The binder covers a largely helical face of a hemerythrin domain-containing protein from Thermomonas, where alanines, leucines and a methionine lie among charged side chains. It is a nanobody, and it meets this surface with its three CDR loops and part of its framework.

Target sequence: MPETIYDALRESHEIQRSLCRKLLRAKPGTQDRISLFKQLHTELAAHAAAEERFLYAPVLMHDAGLDSSRHALHEHHEMDELVEDLHKADAEGGQWLAVARKLSEKVHHHLREEEKKFFQVTGKILDDKQKVLAAKKYRKDYARMLAKLRA

Starting nanobody: DVQLVESGGGLVHPGGSLRLSCAASGRTDSILVMGWFRQAPGKDREFVAAISVELGYTYYADSVQGRFTISRDNDKNSVYLQMNSLKPEDTAVYYCAAVVPSPDGSGGGLDMYWGRGTQVTVSS

This is the structural model for those sequences.
């Protein structure tokens, strides 16, 4: 069975959930906080860029998908703001964990909303060939973004 | 940024045809989707047709399926809407739209650009 865009996106969603959990359990003052945050930021950025190009953009013009796509884009922006806040916070300070918890909460909310609602909306808009082609395009762009961000 | 210029609107009798054009300029190599919307007086703007550059598929509103055809010029950043079997209910201002990645390029975001619109009137 060919991979669909939803299969590819769910793989990233599980990586994001795992990284959030590990981040919140990392001990203060260890390299684990810095390393895990870098991994989470990289995953969030590569996922969001490729997802926006190959799922949100095609759906954004459809009447049925416009409001949902704009909402999802807004949530990506909110996560970007929280990532920036965490960059600015001292990894050994008390504020860091509070911001990391907010980021994790926003990530989980966004992923749940996508999996329960947005994927169903877009599934009625895209046909099977489009879902498979979008997966291929997403994976190529996701890999490109990972390479750019790790360089 | 992207600029969009529509042309081809006009007055036509029911059953007639018109061909709308939309020429894009600016950051055209970044365009992900191009399409057409329309707005009749006193009504909300509604989707008409779109073409996905990277996915290669076309999409139509139910009300125009089979009568309208969207196409894209491979060598130019232009899209066309061939409108056949026109009805009075097709009377509207037709807007070209394009979706591109936001210029920062780092984490995401999409921008939607609009043309100024072209009037299509279907009347006896």
């Amino acid at each position: 069975m060919p991979e669909t865009i939803y299969d590819a996106l769910r793989e990233s969603h599980e990586i994001q959930r795992s990284l959030c959990r590990k981040l919140l359990r990392a001990k203060p003052g260890t390299q684990d906080r810095i390393s895990l945050f870098k991994q989470l930021h990289t995953e969030l950025a590569a996922h969001a860029a490729a997802e926006e190009r190959f799922l949100y953009a095609p759906v954004l013009m459809h009447d049925a998908g416009l409001d949902s796509s704009r909402h999802a884009l807004h949530e990506h922006h909110e996560m970007d703001e929280l990532v920036e806040d965490l960059h600015k916070a001292d990894a050994e300070g008390g504020q860091w964990l509070a911001v990391a918890r907010k980021l994790s909460e926003k990530v989980h909310h966004h992923l749940r909303e996508e999996e329960k609602k947005f994927f169903q909306v877009t599934g009625k808009i895209l046909d099977d060939k489009q879902k498979v082609l979008a997966a291929k395009k997403y994976r190529k762009d996701y890999a490109r973004m990972l390479a750019k961000l790790r360089a | 940024d992207v600029q969009l210029v529509e042309s081809g609107g006009g007055l036509v009798h029911p059953g007639g045809s018109l061909r709308l054009s939309c020429a894009a300029s600016g950051r055209t190599d970044s365009i992900l989707v191009m399409g057409w919307f329309r707005q009749a007086p006193g009504k909300d703007r509604e989707f008409v047709a779109a073409i996905s550059v990277e996915l290669g598929y076309t999409y139509y509103a139910d009300s125009v399926q089979g009568r309208f055809t969207i196409s894209r010029d491979n060598d130019k950043n232009s899209v066309y809407l061939q409108m056949n079997s026109l009805k009075p209910e097709d009377t509207a201002v037709y807007y070209c739209a394009a979706v591109v990645p936001s210029p920062d390029g780092s984490g995401g975001g999409l921008d939607m650009y609009w043309g100024r619109g072209t009037q299509v009137t279907v009347s006896s």

All structures and binding effects here come from computation rather than measurement. Residues are numbered sequentially along each chain, not by an antibody scheme. Mutations are always in the binder, and each candidate is compared with the parent sequence, the best design so far.

## Candidate 1

Is G107K/L110F worth synthesizing for tighter binding? In CDR3, G107 grazes target A45, A48, A49 and E52, while L110 rests against target E52, Y56, A57 and L73.

No, it is predicted to bind far worse. K107 only brushes target H77, and F110 keeps the leucine's partners and adds L60. The ring may fit poorly, but the contacts do not explain so large a loss.

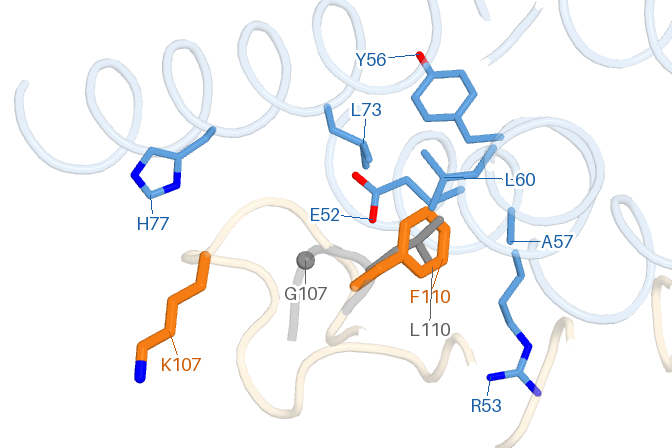
L110F and G107K near target E52, Y56, L73 and H77, with old side chains gray, new ones orange and target residues blue. Dashes in these pictures mark polar contacts in a single prediction; the text goes by what most predictions agree on, which may be fewer bonds.

## Candidate 2

Does V33Y/A98V favor binding or disfavor it? V33 in CDR1 sits against target A57 and M61, and A98 in CDR3 just reaches that methionine.

It strongly disfavors binding in the model. No reliable bound arrangement emerges. Both side chains grow, so crowding around target M61 is plausible.

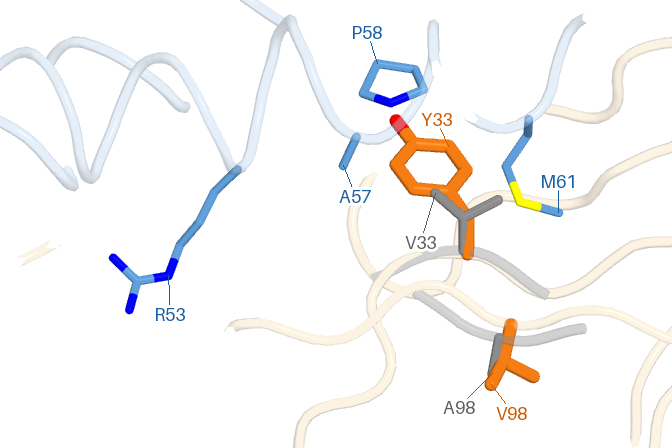
V33Y and A98V beside target A57, P58 and M61.

## Candidate 3

Does Y57R/G105Q/G109L/L110H help or hurt? Y57 in CDR2 touches target Q130. In CDR3, G105 has no steady partner, the G109 backbone hydrogen-bonds to target E52, and L110 lies against target E52, Y56, A57 and L73.

It hurts predicted binding badly, and the nanobody cannot be placed with confidence. Losing glycine's flexibility at 109 or a nonpolar side chain at 110 could contribute.

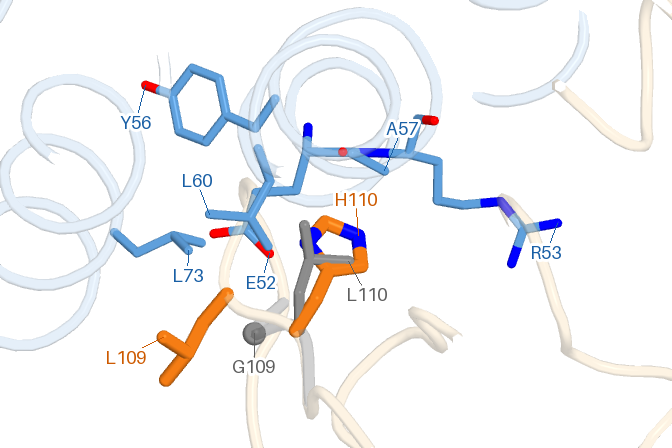
L110H and G109L, laid onto the parent sequence's pose, near target E52, Y56 and L73.

## Candidate 4

Is the effect of M34L/E54D/Y57F/G107Y on affinity positive, negative or null? M34 in CDR1 grazes target M61. In CDR2, E54 touches target F54 and forms a salt bridge with K137, while Y57 meets target Q130. G107 skims the helix around target A48.

Positive, by prediction, and this becomes the parent sequence. Y107 spreads over target L44, A45, A48, H76, M79 and D80, and binder F47 gains contact with target D63. L34 and F57 keep their predecessors' contacts, while D54 loses the salt bridge. The new ring may help by covering surface that glycine leaves open, though no mutation is isolated.

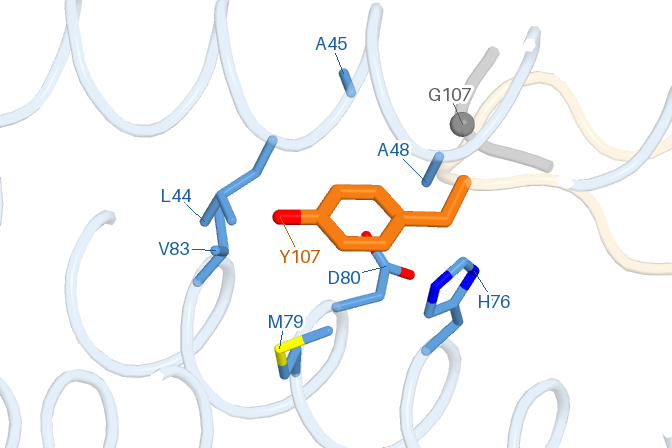
G107Y among target L44, A45, A48, H76, M79 and D80.

## Candidate 5

If the goal is tighter binding, is G105R/S106K worth making? In CDR3, G105 has no lasting contact, and S106 hydrogen-bonds to target D80.

Probably not; computed binding looks unchanged, so the parent sequence stays. R105 touches target A49 and forms a salt bridge with E52, while K106 hardly reaches target D80. The new bridge and lost hydrogen bond may cancel.

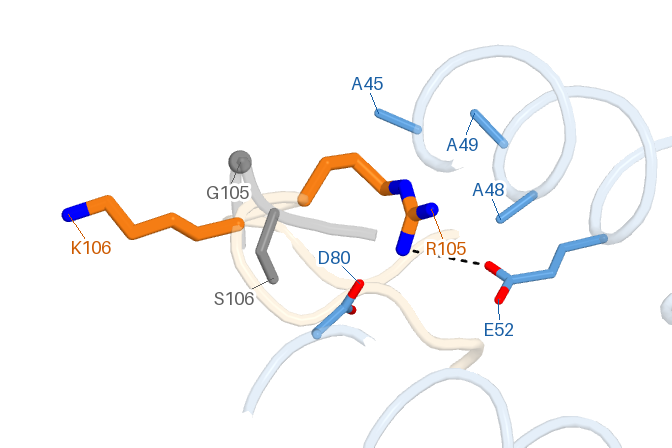
S106K and G105R near target A49, E52 and D80.

## Candidate 6

Is binding favored or disfavored by F57Y/Y107G, which restores two starting residues? F57 touches target Q130, and Y107 covers the patch around target A48 and H76.

Disfavored, the model says. Y57 touches target L126 and Q130, but G107 offers just a backbone hydrogen bond to target D80. This supports the idea that the ring's packing at 107 matters.

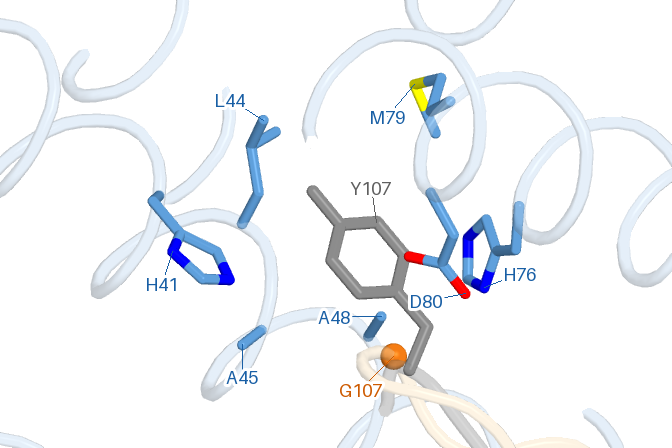
Y107G facing target L44, A48, H76 and D80.

## Candidate 7

Does L55T/Y107S help or hurt? L55 in CDR2 nestles among target P58, L133, A134 and K137, while Y107 spans the helices carrying target A48 and H76.

It hurts modelled binding. T55 retains only target L133, and S107 hydrogen-bonds to target D80. Lost packing at both sites probably outweighs gains elsewhere, including a salt bridge from binder D54 to target K137.

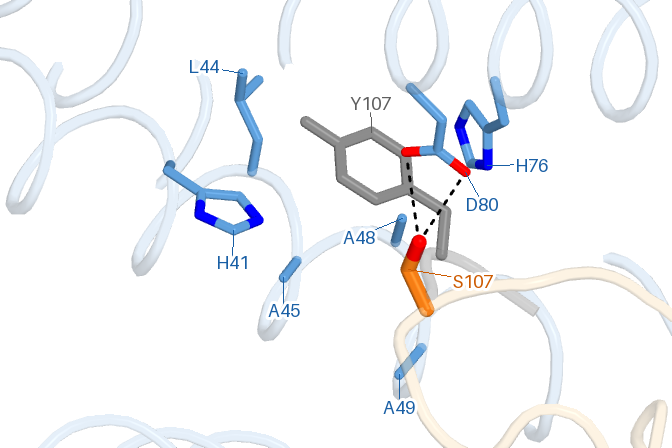
Y107S near target A45, A48, H76 and D80.

## Candidate 8

Is the effect of V33L/Y107V positive, negative or null? V33 contacts target A57 and M61, and Y107 lies across target L44, A45, A48, H76, M79 and D80.

Strongly negative for predicted affinity. V107 keeps target L44, M79 and D80, with a backbone hydrogen bond to the last. L33 adds target P58, but binder V99 loses target M61 and binder F47 loses target D63. The longer leucine may wedge its neighbors away while valine covers less than tyrosine.

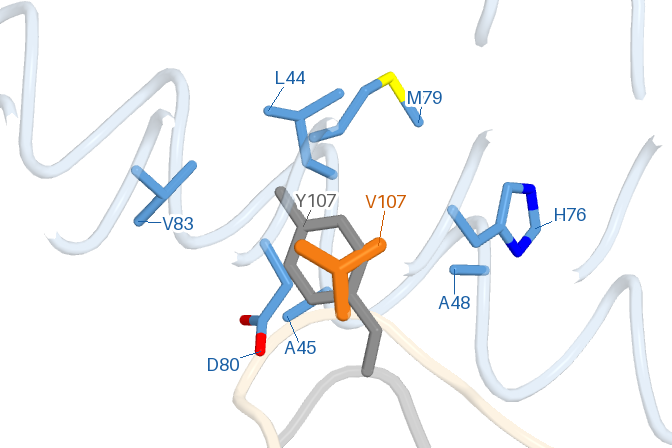
Y107V beside target L44, M79 and D80.

## Candidate 9

Is D54P/L55T worth synthesizing for a tighter grip? In CDR2, D54 leans on target F54, and L55 on target P58, L133, A134 and K137.

No, it is expected to bind worse. P54 keeps target F54 and makes a backbone hydrogen bond to K137, while T55 loses target P58 and A134. Threonine may be too small and polar here, though it is never tested alone.

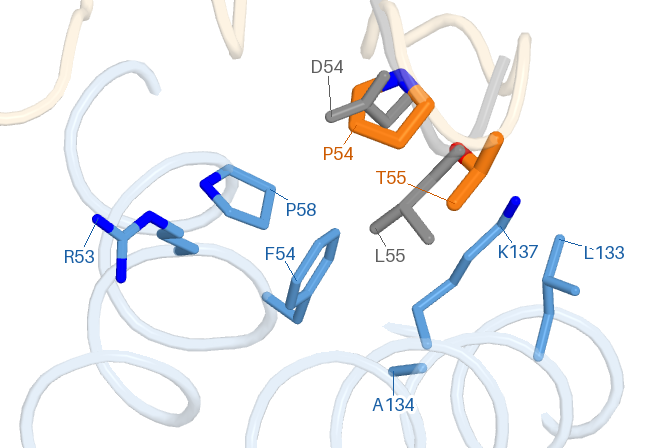
L55T and D54P near target F54, L133 and K137.

## Candidate 10

Does T58S/V100A favor binding or disfavor it? Neither T58 in CDR2 nor V100 in CDR3 touches the target consistently.

It favors binding in the prediction, and both mutations are carried forward. S58 and A100 also lack steady partners, so direct contacts do not explain the gain. Smaller side chains might let the loops settle differently.

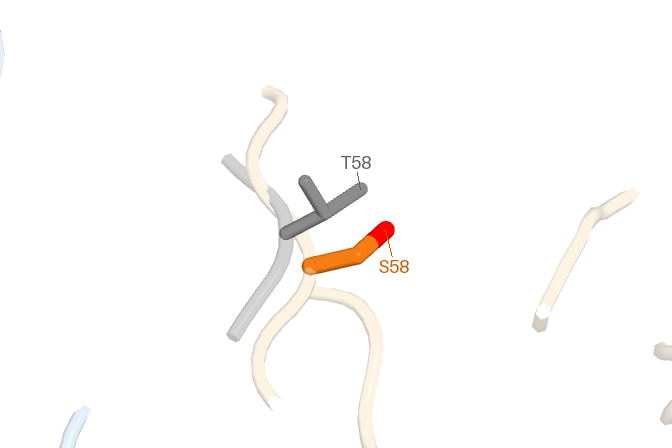
T58S, with no target residue close enough to draw.

## Candidate 11

Does L32F/G35S/F57G/Y107R help or hurt? In CDR1, L32 meets target R53 and A57, and G35 grazes target M61. F57 now touches target P58, L126 and Q130. Y107 contacts target A45 and D80 and shares a backbone hydrogen bond with A49.

It hurts computed binding. F32 keeps the same partners and S35 settles against target M61, but G57 and R107 make only glancing contact. Losing these two aromatic rings probably costs more than new polar contacts elsewhere return.

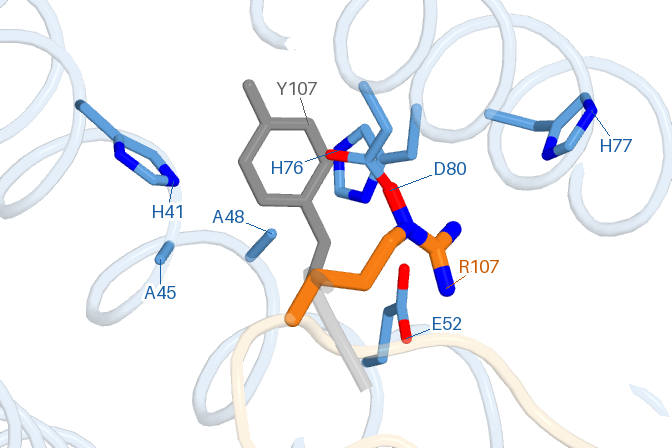
Y107R near target A45, H77 and D80.

## Candidate 12

Is V33I/G109K positive, negative or null for affinity? V33 sits on target A57 and M61, and the G109 backbone bonds to target E52.

Sharply negative, as modelled. I33 adds target P58, and K109 only skims target E52 and L73. Binder G108 takes over the hydrogen bond, and binder L110 loses target Y56, suggesting that a side chain at 109 displaces the loop.

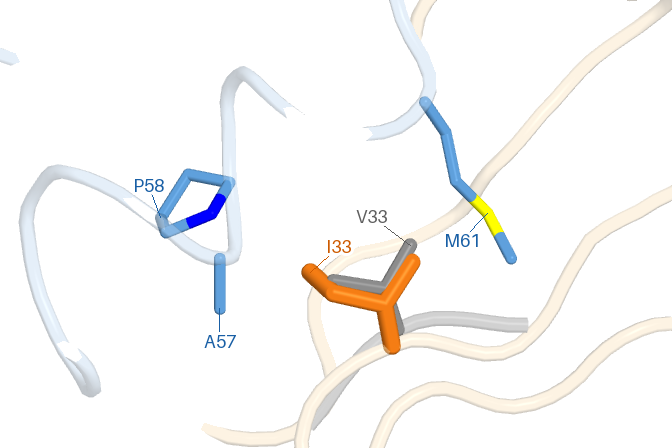
V33I beside target A57, P58 and M61.

## Candidate 13

Would V33D/G109Y be worth making for tighter binding? It replaces the same valine on target A57 and M61 and the same glycine bonded to target E52.

No, predicted binding is far weaker. D33 keeps only target M61, Y109 trades target E52 for packing and a hydrogen bond with H77, and binder L110 again loses target Y56. A charge on a nonpolar patch and a shifted loop are both likely penalties.

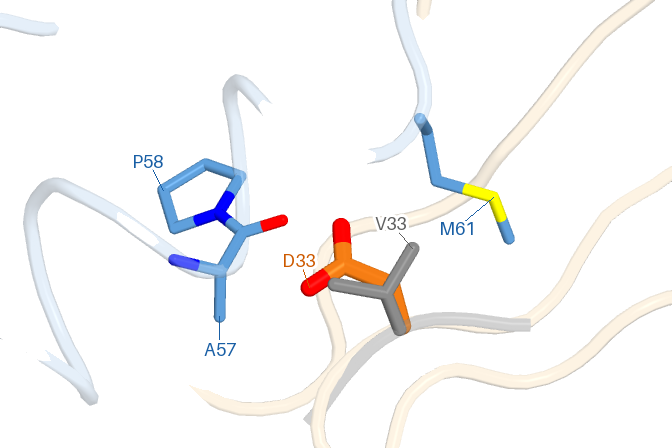
V33D facing target A57, P58 and M61.

## Candidate 14

Does S106K/G108F favor binding or disfavor it? In CDR3, S106 now has no steady partner, and G108 lightly touches target E52.

It favors predicted binding and becomes the parent sequence. F108 covers target A45, A48, A49, E52, H76 and D80, while K106 makes no lasting contact. The ring is the likelier cause, since the small alanines leave room for it, but it is not tested alone.

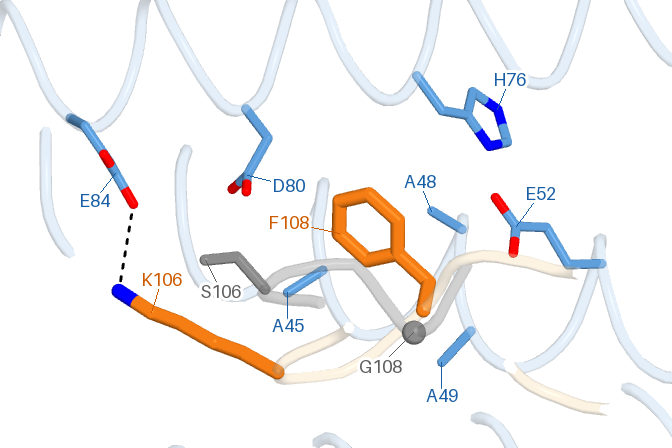
G108F and S106K near target A45, A48, E52, H76 and D80.

## Candidate 15

Does V33I/G35W/L110Y/M112F help or hurt? V33 touches target A57, P58 and M61, and G35 grazes that methionine. In CDR3, L110 meets target E52, Y56, A57 and L73, and M112 meets target L60 and M61.

It hurts severely in the prediction, leaving no trustworthy bound structure. These bulkier side chains probably overfill the center of the interface.

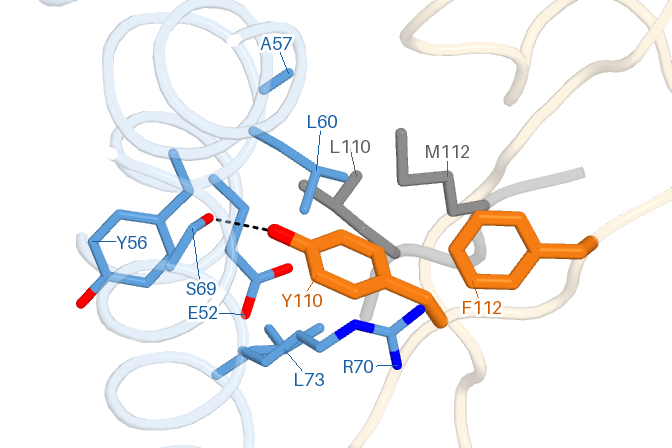
L110Y and M112F near target Y56, A57, L60 and L73.

## What the predictions favor

Candidate 14 is the best design overall, with far better predicted binding than the start. It carries M34L/E54D/Y57F/T58S/V100A/S106K/G107Y/G108F.

Final sequence: DVQLVESGGGLVHPGGSLRLSCAASGRTDSILVLGWFRQAPGKDREFVAAISVDLGFSYYADSVQGRFTISRDNDKNSVYLQMNSLKPEDTAVYYCAAVAPSPDGKYFGLDMYWGRGTQVTVSS

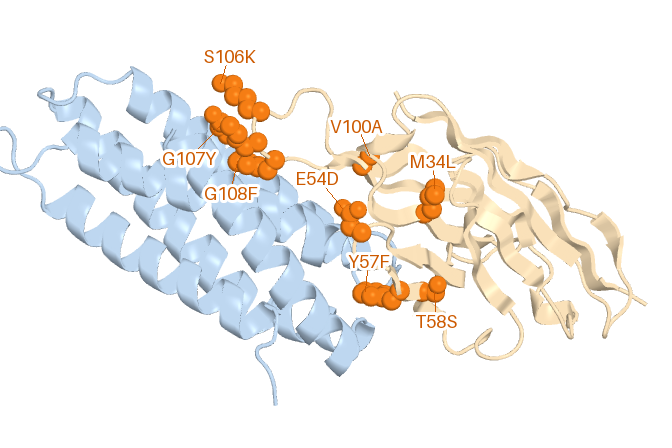
The final complex, with the target pale blue, the binder pale orange and side chains that differ from the start as orange spheres.

The predictions favor a snug nonpolar center, with binder V33, F37, F47, V99 and M112 around target M61, and binder L110 against target Y56 and L73. Glycine suits binder position 109, whose backbone bonds to target E52. Every candidate that changes 33, 109 or 110 fares far worse, although always with other mutations present.

On the flanks, the predictions favor aromatic rings at binder 107 and 108. In the final model, F108 covers the patch around target A48 and H76, while Y107 touches target A45, M145 and L149. In CDR2, they favor leucine at 55 against target L133 and A134, and a ring at 57 against target L126 and Q130. They argue against adding bulk or charge at the center, and against trading the flanks' packing for hydrogen bonds or salt bridges.